Interviewer: The target is cytochrome b5 from Fusarium, possibly just one domain of it: MPRGRPPYLPAQEDVQNTYMDPGYIPDGDYSVAQITRNSRETHVREAWLVMLADVFHIYDGFRINHETDIRTGRIDMAVARLENHTRLNFLILELKRSSYANSDEALLNAENQLMGYMTSVGHTESDKLWGALCIGKSVQFYKFDDSGEEPQLMALHQDMLRIDRQPQTVKQWLEYIRSNVI

The starting minibinder is: SAVKRRLLPKLPGVRTGREMVAYVREAFAKGNRTGTAAELLRAAAERVKQVRGVTPKNVRSLEKMYDDYRQFMNPEQRAFVEEILAIMRAAAQ

Co-folded model of the target and the binder:
């Protein structure tokens, strides 16, 4: 079934103390606004680097990497911790331009791509691996779960979130992930 | 939008404890993304009364899934999963 209907636009949340607050992160809102209908994946990546850096600090041992090579391909972005000189990836992000939300087939392909990368990262601990499918200004958070008969992406919320309109909610998800990898 | 039913076993085809666990996991995972999880879990709660071959391993598997994900469920979803668990626990004895 195609998912070609226009994206749902949720009510605007307060932006205070998020990447959308100019008094908190100068030009964070500009980075998000650069993601347009026709913009390429690069603008999605730029916004997410700002958003991730706000939560996952280098001095706390976090590393944000992009275009990370693995056996089965190249991960668009990953967040990791260094532990005993080992890089432990815990958040894998698949980035797509806005047009991927225009069809259920494209969305499914993007989800399958994310699953493939998460399966290929290796099993540091299955209870500490999360994924994000980032399509334009929309995001879906997942938990990787291999405790059943087959690996699954367990969707953690019912509707895709808008990074421009729901910055409190999106930041809270990132903080939740941070708190579970400490 | 409607969930594509090919990716979930149809409820008449869910006949064992193992299949019920797989269905509940899928209903939460995919139904949560599409906003239909509560409807799918409600249907599973009705179907579980007819499921056979429920083992303690099936119960533990669903308990682990519930423990791992209940914080991401709304009260309605939690109520249905708890109902399914109660019935499966009784059946596994």
């Amino acid at each position: 079934m195609p998912r070609g209907r226009p994206p749902y636009l949720p009510a605007q949340e307060d932006v205070q103390n998020t990447y959308m607050d100019p008094g908190y992160i100068p030009d964070g809102d500009y980075s998000v606004a650069q993601i347009t209908r026709n913009s390429r994946e690069t603008h999605v990546r730029e916004a997410w680097l700002v958003m991730l850096a706000d939560v996952f600090h280098i001095y706390d041992g976090f590393r944000i990497n992009h275009e990370t090579d693995i056996r089965t391909g190249r991960i668009d972005m990953a967040v990791a911790r260094l532990e005993n000189h080992t890089r432990l990836n815990f958040l894998i992000l698949e980035l797509k331009r806005s047009s991927y939300a225009n069809s259920d087939e494209a969305l499914l392909n993007a989800e399958n791509q994310l699953m493939g990368y998460m399966t290929s990262v290796g099993h540091t601990e299955s209870d500490k691996l999360w994924g994000a499918l980032c399509i334009g200004k929309s995001v879906q958070f997942y938990k990787f779960d291999d405790s059943g008969e087959e690996p699954q992406l367990m969707a953690l919320h019912q509707d895709m979130l808008r990074i421009d309109r729901q910055p409190q909610t999106v930041k809270q998800w990132l903080e939740y992930i941070r708190s579970n990898v400490i | 939008s409607a969930v594509k039913r090919r990716l979930l076993p149809k409820l008449p085809g869910v006949r064992t404890g193992r299949e019920m666990v797989a269905y509940v996991r899928e209903a939460f995972a995919k139904g949560n993304r599409t906003g239909t999880a509560a409807e799918l879990l409600r249907a599973a709660a009705e179907r579980v009364k007819q499921v056979r071959g429920v083992t303690p391993k099936n119960v533990r598997s669903l308990e682990k899934m519930y423990d791992d994900y209940r914080q991401f469920m709304n009260p309605e979803q939690r109520a249905f999963v708890e109902e399914i668990l109660a019935i499966m626990r009784a059946a596994a004895q």

Designer: All structures and outcomes here are computed predictions, not laboratory measurements.

Interviewer: What happens with N32S and G35F in the binder?

Designer: Predicted affinity decreases sharply, and no reliable pose emerges. Asn32, in helix 2, starts out hydrogen-bonded to the backbone of target Ala155 and resting against target Gln158. Serine may be too short for this, or phenylalanine may crowd the loop near Gln158.

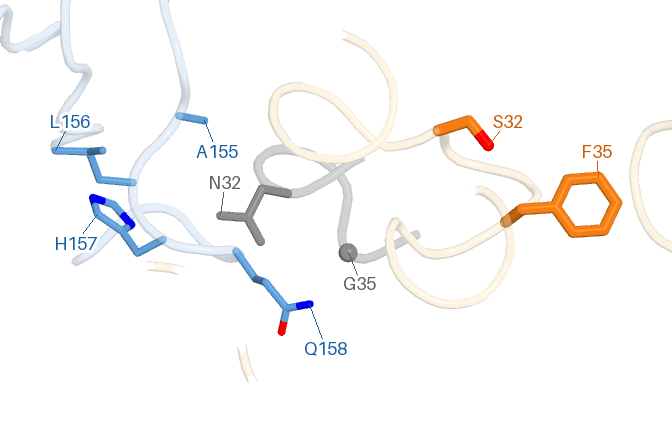
N32S and G35F overlaid on the earlier pose near target Ala155 and Gln158, with old side chains gray, new ones orange and target residues blue. Each close-up shows one of several predicted models, with close polar atoms joined by dashes; a bond that most other predictions lack is treated as absent in the text.

Interviewer: Back on the starting design, what about R18M and K64R?

Designer: Computed binding goes down. Methionine in helix 2 still lies against target Glu149 but cannot form arginine's salt bridge, a plausible cause. Position 64, in helix 4, also loses a faint contact with target Ser147.

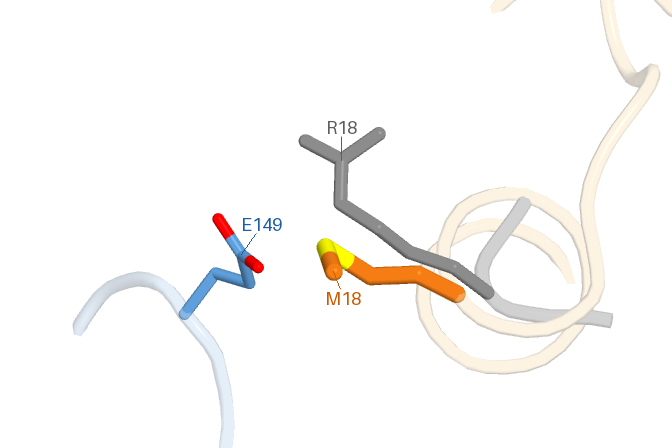
R18M beside target Glu149.

Interviewer: And R33N with M65L?

Designer: This is expected to be a weaker binder. Asparagine trades Arg33's salt bridge with target Glu111 for contact with target Ala155. Leucine in helix 4 only grazes target Met154, which Met65 covered. Binder Ala29 gains contact with target Gln152, apparently too little compensation.

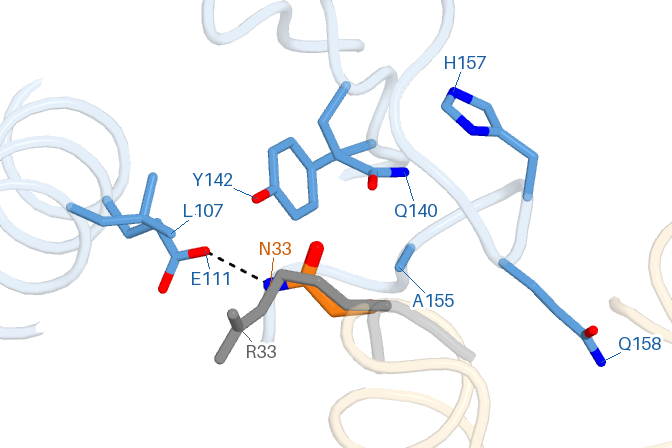
R33N with target residues including Glu111 and Ala155.

Interviewer: How do N32K and G35T fare?

Designer: The predicted effect is negative. Lysine loses the hydrogen bond to the target's Ala155 backbone, and threonine makes no lasting contact. The pose shifts, and binder Arg25 loses its hydrogen bond to target Ser147. Asn32 may help hold helix 2 in register.

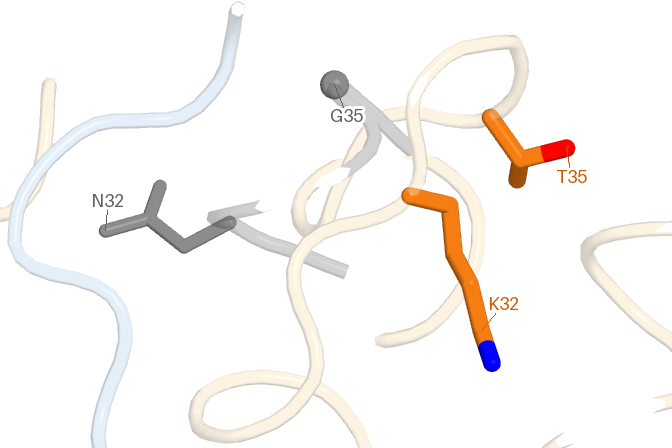
N32K and G35T, with the old binder overlaid on the new pose.

Interviewer: What about T34P in helix 2 and A92V in helix 5?

Designer: Computed binding goes down steeply, leaving no trustworthy pose. Thr34 only brushed target Gln158 and Ala92 had no regular contact, so lost contacts explain little. Proline lacks a backbone NH and may distort the helix end.

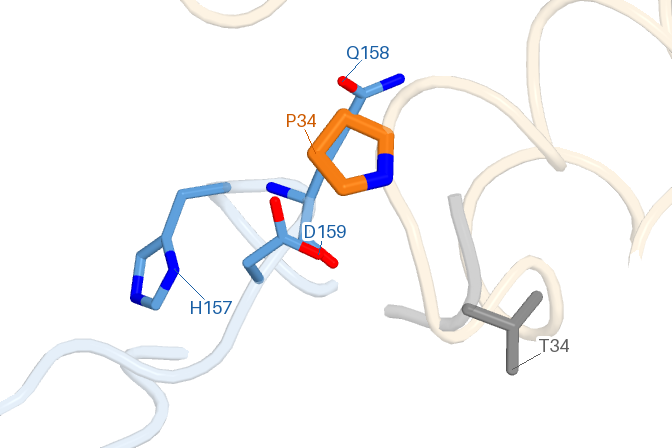
T34P overlaid on the earlier pose near target His157, Gln158 and Asp159.

Interviewer: Next, E26F and Y69N?

Designer: Predicted affinity decreases greatly, and the binder cannot be placed with confidence. Tyr69, in helix 4, lay across target Lys143, Asp145, Met154 and Leu156 and hydrogen-bonded to Asp145. Asparagine is probably too small to cover that surface, though bulky Phe26 near target Gln152 could contribute.

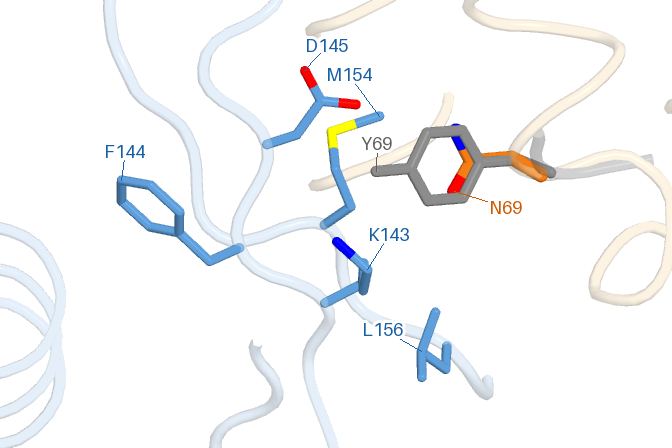
Y69N overlaid on the earlier pose near target Lys143, Asp145, Met154 and Leu156.

Interviewer: What do F28H and M65R do?

Designer: The predicted effect is strongly negative, with no dependable pose. Phe28 and Met65 both pressed against target Met154, from helices 2 and 4. Polar and charged replacements probably suit that greasy side chain poorly.

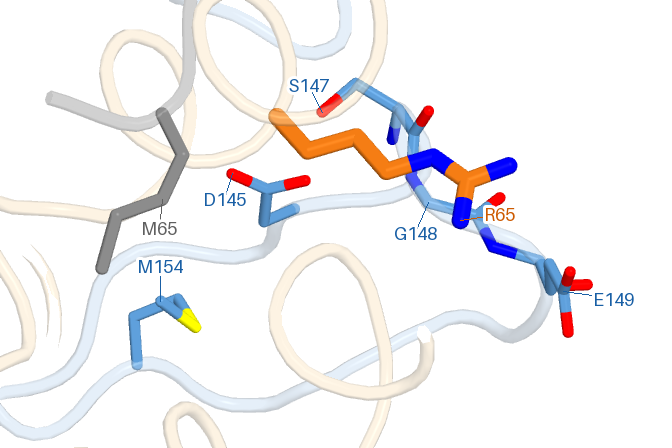
M65R overlaid on the earlier pose near target Asp145 and Met154.

Interviewer: And R18A with N32E?

Designer: Expect a much weaker binder, without a settled pose. Alanine cannot pair with target Glu149. Glutamate's side chain, unlike asparagine's, cannot donate a hydrogen bond, which may matter beside the target's Ala155 backbone.

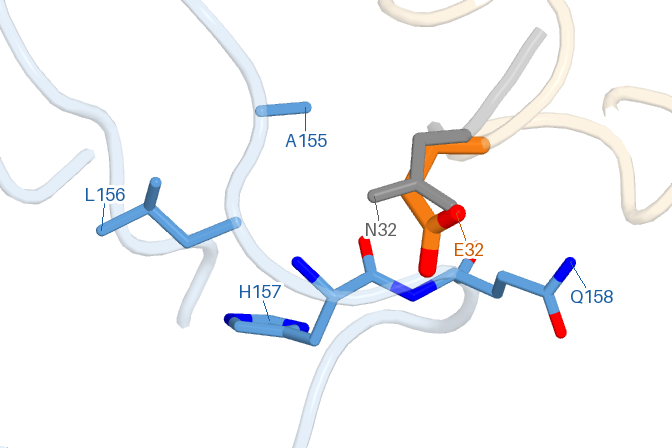
N32E overlaid on the earlier pose near target Ala155 and Gln158.

Interviewer: How about N32L and R33Q?

Designer: Computed binding goes far down, and the pose is again unresolved. Leucine cannot replace the side-chain hydrogen bond to target Ala155, and neutral glutamine cannot form a salt bridge with target Glu111. Two neighboring polar anchors probably go together.

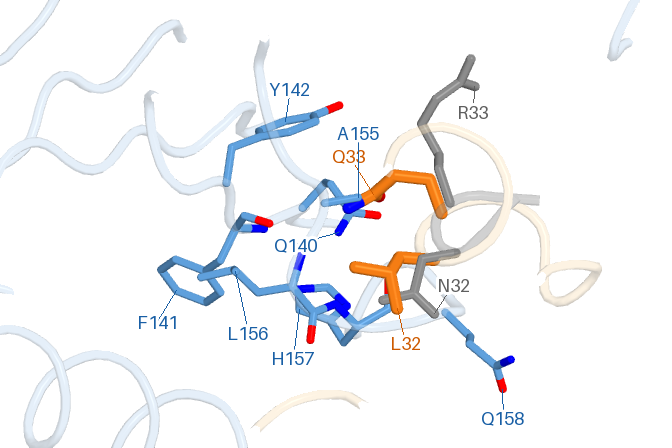
R33Q and N32L overlaid on the earlier pose near target Gln140, Tyr142, Ala155 and Gln158.

Interviewer: What about E46R in helix 3 and F80A in helix 5?

Designer: Predicted affinity increases, making this the best design so far, and both substitutions carry forward. Neither position holds a contact with the target, before or after. Binder Arg33 newly leans on target Gln140, so the effect may be indirect, but the contacts do not establish a cause.

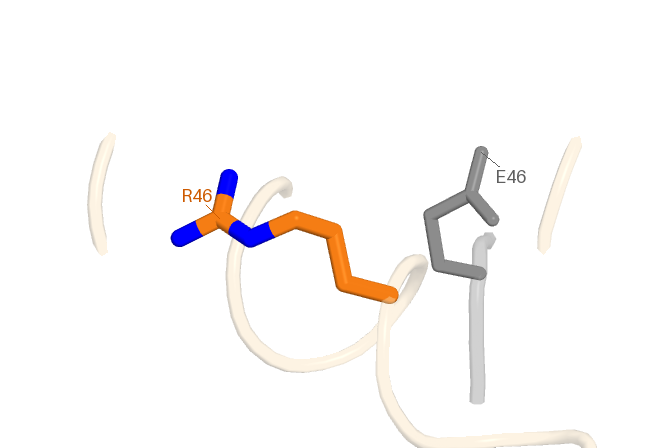
E46R, with no target residue close enough to draw.

Interviewer: On that design, what do R25L and A29G do?

Designer: The predicted effect is large and negative. Leucine in helix 2 meets target Met154 but gives up Arg25's salt bridge with target Asp145 and hydrogen bond to target Gln152. Glycine keeps a backbone hydrogen bond with target Ala155 but loses alanine's contact with Met154. Binder Met65 also leaves Met154, suggesting a looser hydrophobic cluster.

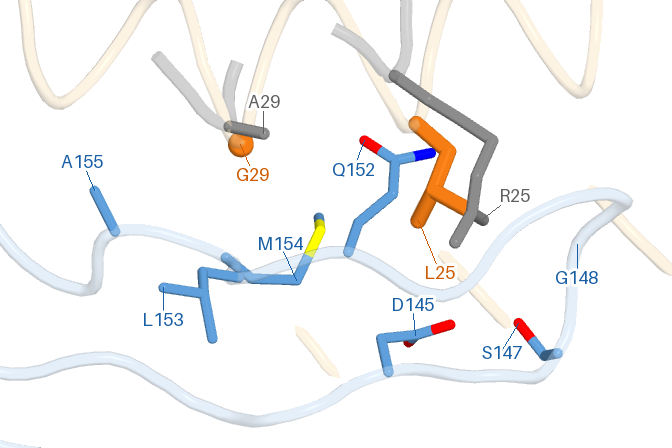
R25L and A29G with target residues including Asp145, Gln152, Met154 and Ala155.

Interviewer: And E26L with F72W?

Designer: It is expected to be a far weaker binder. Tryptophan, in a loop, touches the same target residues as phenylalanine: Leu156, Trp173 and Tyr176. Leucine loses Glu26's hydrogen bond to target Gln152, and binder Arg25 loses its own. Those losses or the larger ring's fit could be responsible.

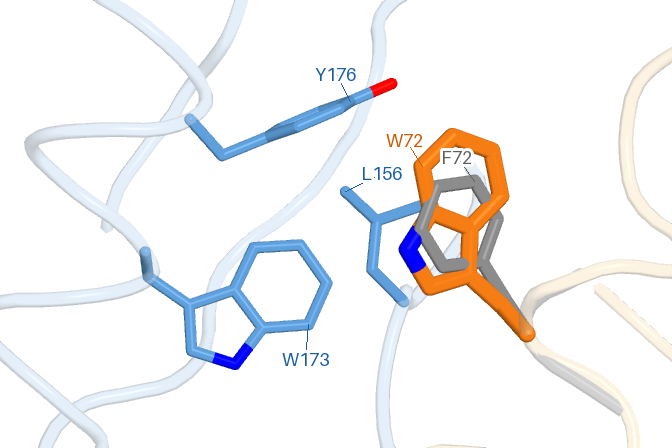
F72W against target Leu156, Trp173 and Tyr176.

Interviewer: What comes of R6E and Y69A?

Designer: Predicted affinity decreases heavily, with no credible pose. Arg6, in helix 1, formed a salt bridge with target Glu150, which glutamate would repel. Alanine removes the tyrosine ring and hydroxyl, so both replacements of Tyr69 are consistent with a need for its broad coverage.

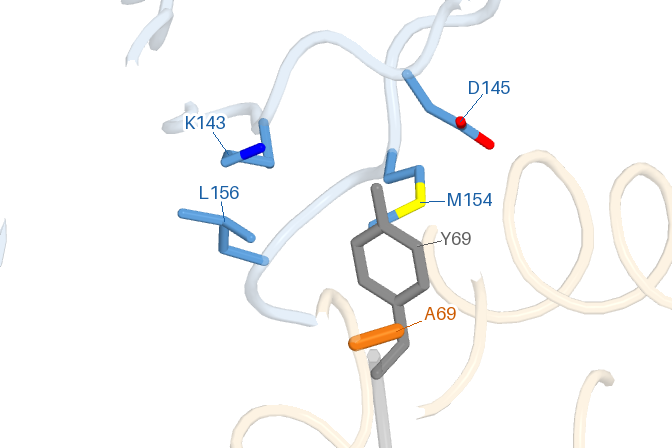
Y69A near target Lys143, Asp145, Met154 and Leu156.

Interviewer: Then R25Q and F72I?

Designer: Computed binding goes down markedly, and no convincing pose appears. Glutamine lacks the charge to pair with target Asp145. Isoleucine stays hydrophobic but offers no flat ring to target Trp173 and Tyr176. Either could explain it.

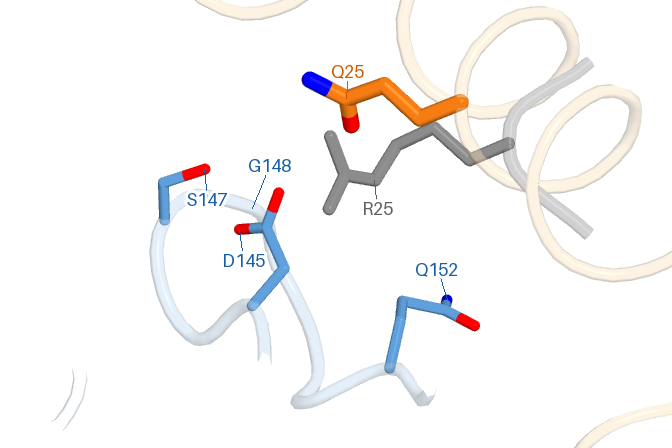
R25Q near target Asp145, Ser147, Gly148 and Gln152.

Interviewer: What about the loop substitutions Q71F and N74H?

Designer: The predicted effect is negative. Histidine gains a hydrogen bond to target Gln158, while phenylalanine loses glutamine's light touch on target Tyr176. These small changes do not explain the decline.

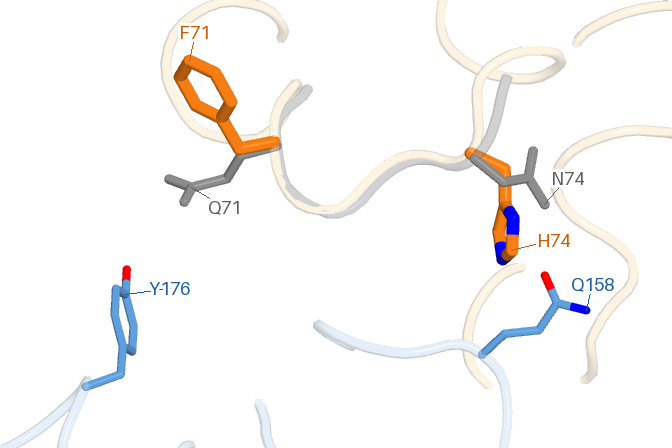
N74H and Q71F with target Gln158 and Tyr176.

Interviewer: And P9E with P12R in helix 1?

Designer: This is expected to be a stronger binder, and it becomes the best design so far. Neither position engages the target, but removing prolines may let the helix settle differently. Binder Arg25 now hydrogen-bonds to the backbone of target Asp145 and Glu150 and rests against target Gly148. Both it and binder Glu26 give up hydrogen bonds to target Gln152, so those bonds appear dispensable.

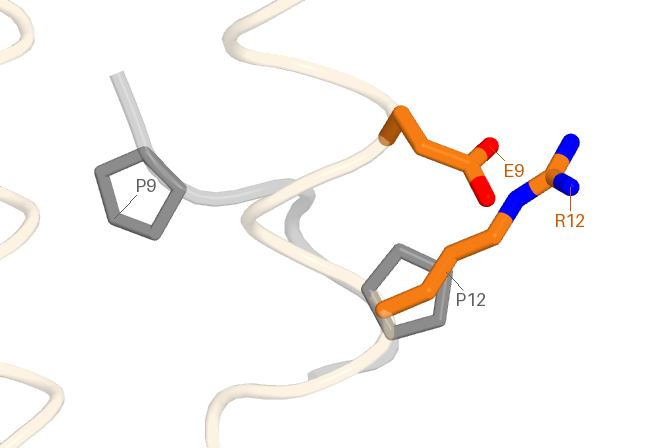
P9E and P12R, with the old binder overlaid on the new pose.

Interviewer: With those kept, what do T34S and Q50N do?

Designer: Predicted affinity is essentially unchanged, so neither is adopted. Both are conservative swaps: serine merely skims target Gln158, and position 50, in helix 3, remains out of contact.

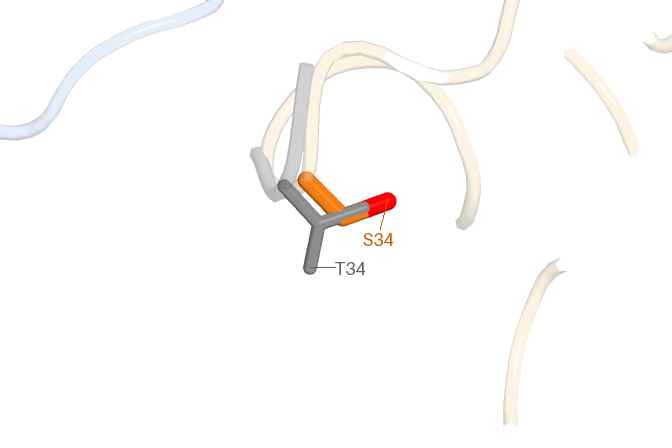
T34S, with no target residue close enough to draw.

Interviewer: How do R25S and R33V fare?

Designer: Computed binding goes down a long way. Serine loses the salt bridge with target Asp145 and both backbone hydrogen bonds. Valine nestles against target Leu107, Gln140 and Tyr142 but forfeits the salt bridge with target Glu111. New contacts elsewhere, including binder Ser1 with target Asp104, apparently cannot replace the two arginines.

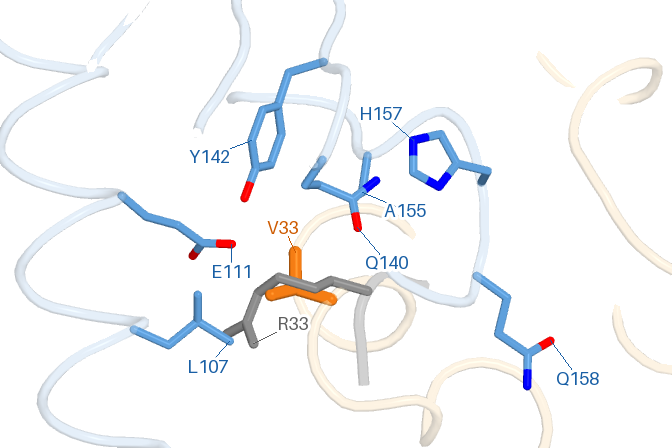
R33V with target residues including Leu107, Glu111, Gln140 and Tyr142.

Interviewer: Which design is best overall?

Designer: The one carrying E46R, F80A, P9E and P12R, with a confidently modelled interface and higher predicted affinity than the start: SAVKRRLLEKLRGVRTGREMVAYVREAFAKGNRTGTAAELLRAAARRVKQVRGVTPKNVRSLEKMYDDYRQFMNPEQRAAVEEILAIMRAAAQ

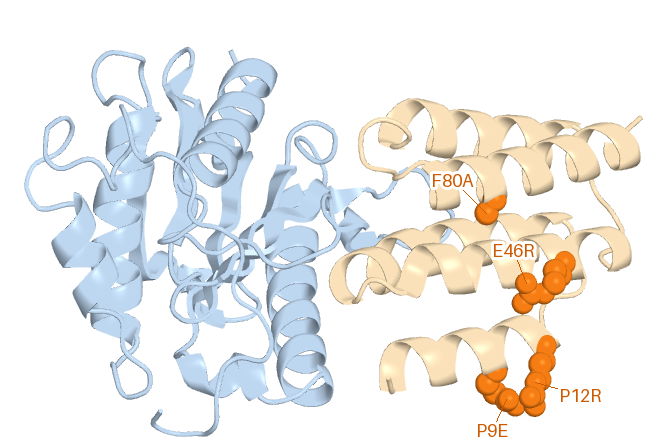
The final complex, with the target pale blue, the binder pale orange and side chains that differ from the start as orange spheres.

Interviewer: So what does this target want from a binder?

Designer: The predictions favor a hydrophobic center bordered by positive charges. Binder Phe28, Ala29 and Met65 surround target Met154. Binder Tyr69 spans target Lys143, Asp145, Met154 and Leu156, and binder Phe72 meets target Leu156, Trp173 and Tyr176. Arginines at binder positions 18, 25 and 33 pair with target Glu149, Asp145 and Glu111, respectively, while binder Asn32 hydrogen-bonds to the target's Ala155 backbone.

They disfavor neutralizing those arginines, replacing Asn32, shrinking Tyr69, resizing Phe72 or putting polar groups against target Met154. Because substitutions come in pairs, each individual role is an inference. Both predicted gains come from positions outside the interface, which favors keeping these anchors and varying the scaffold behind them.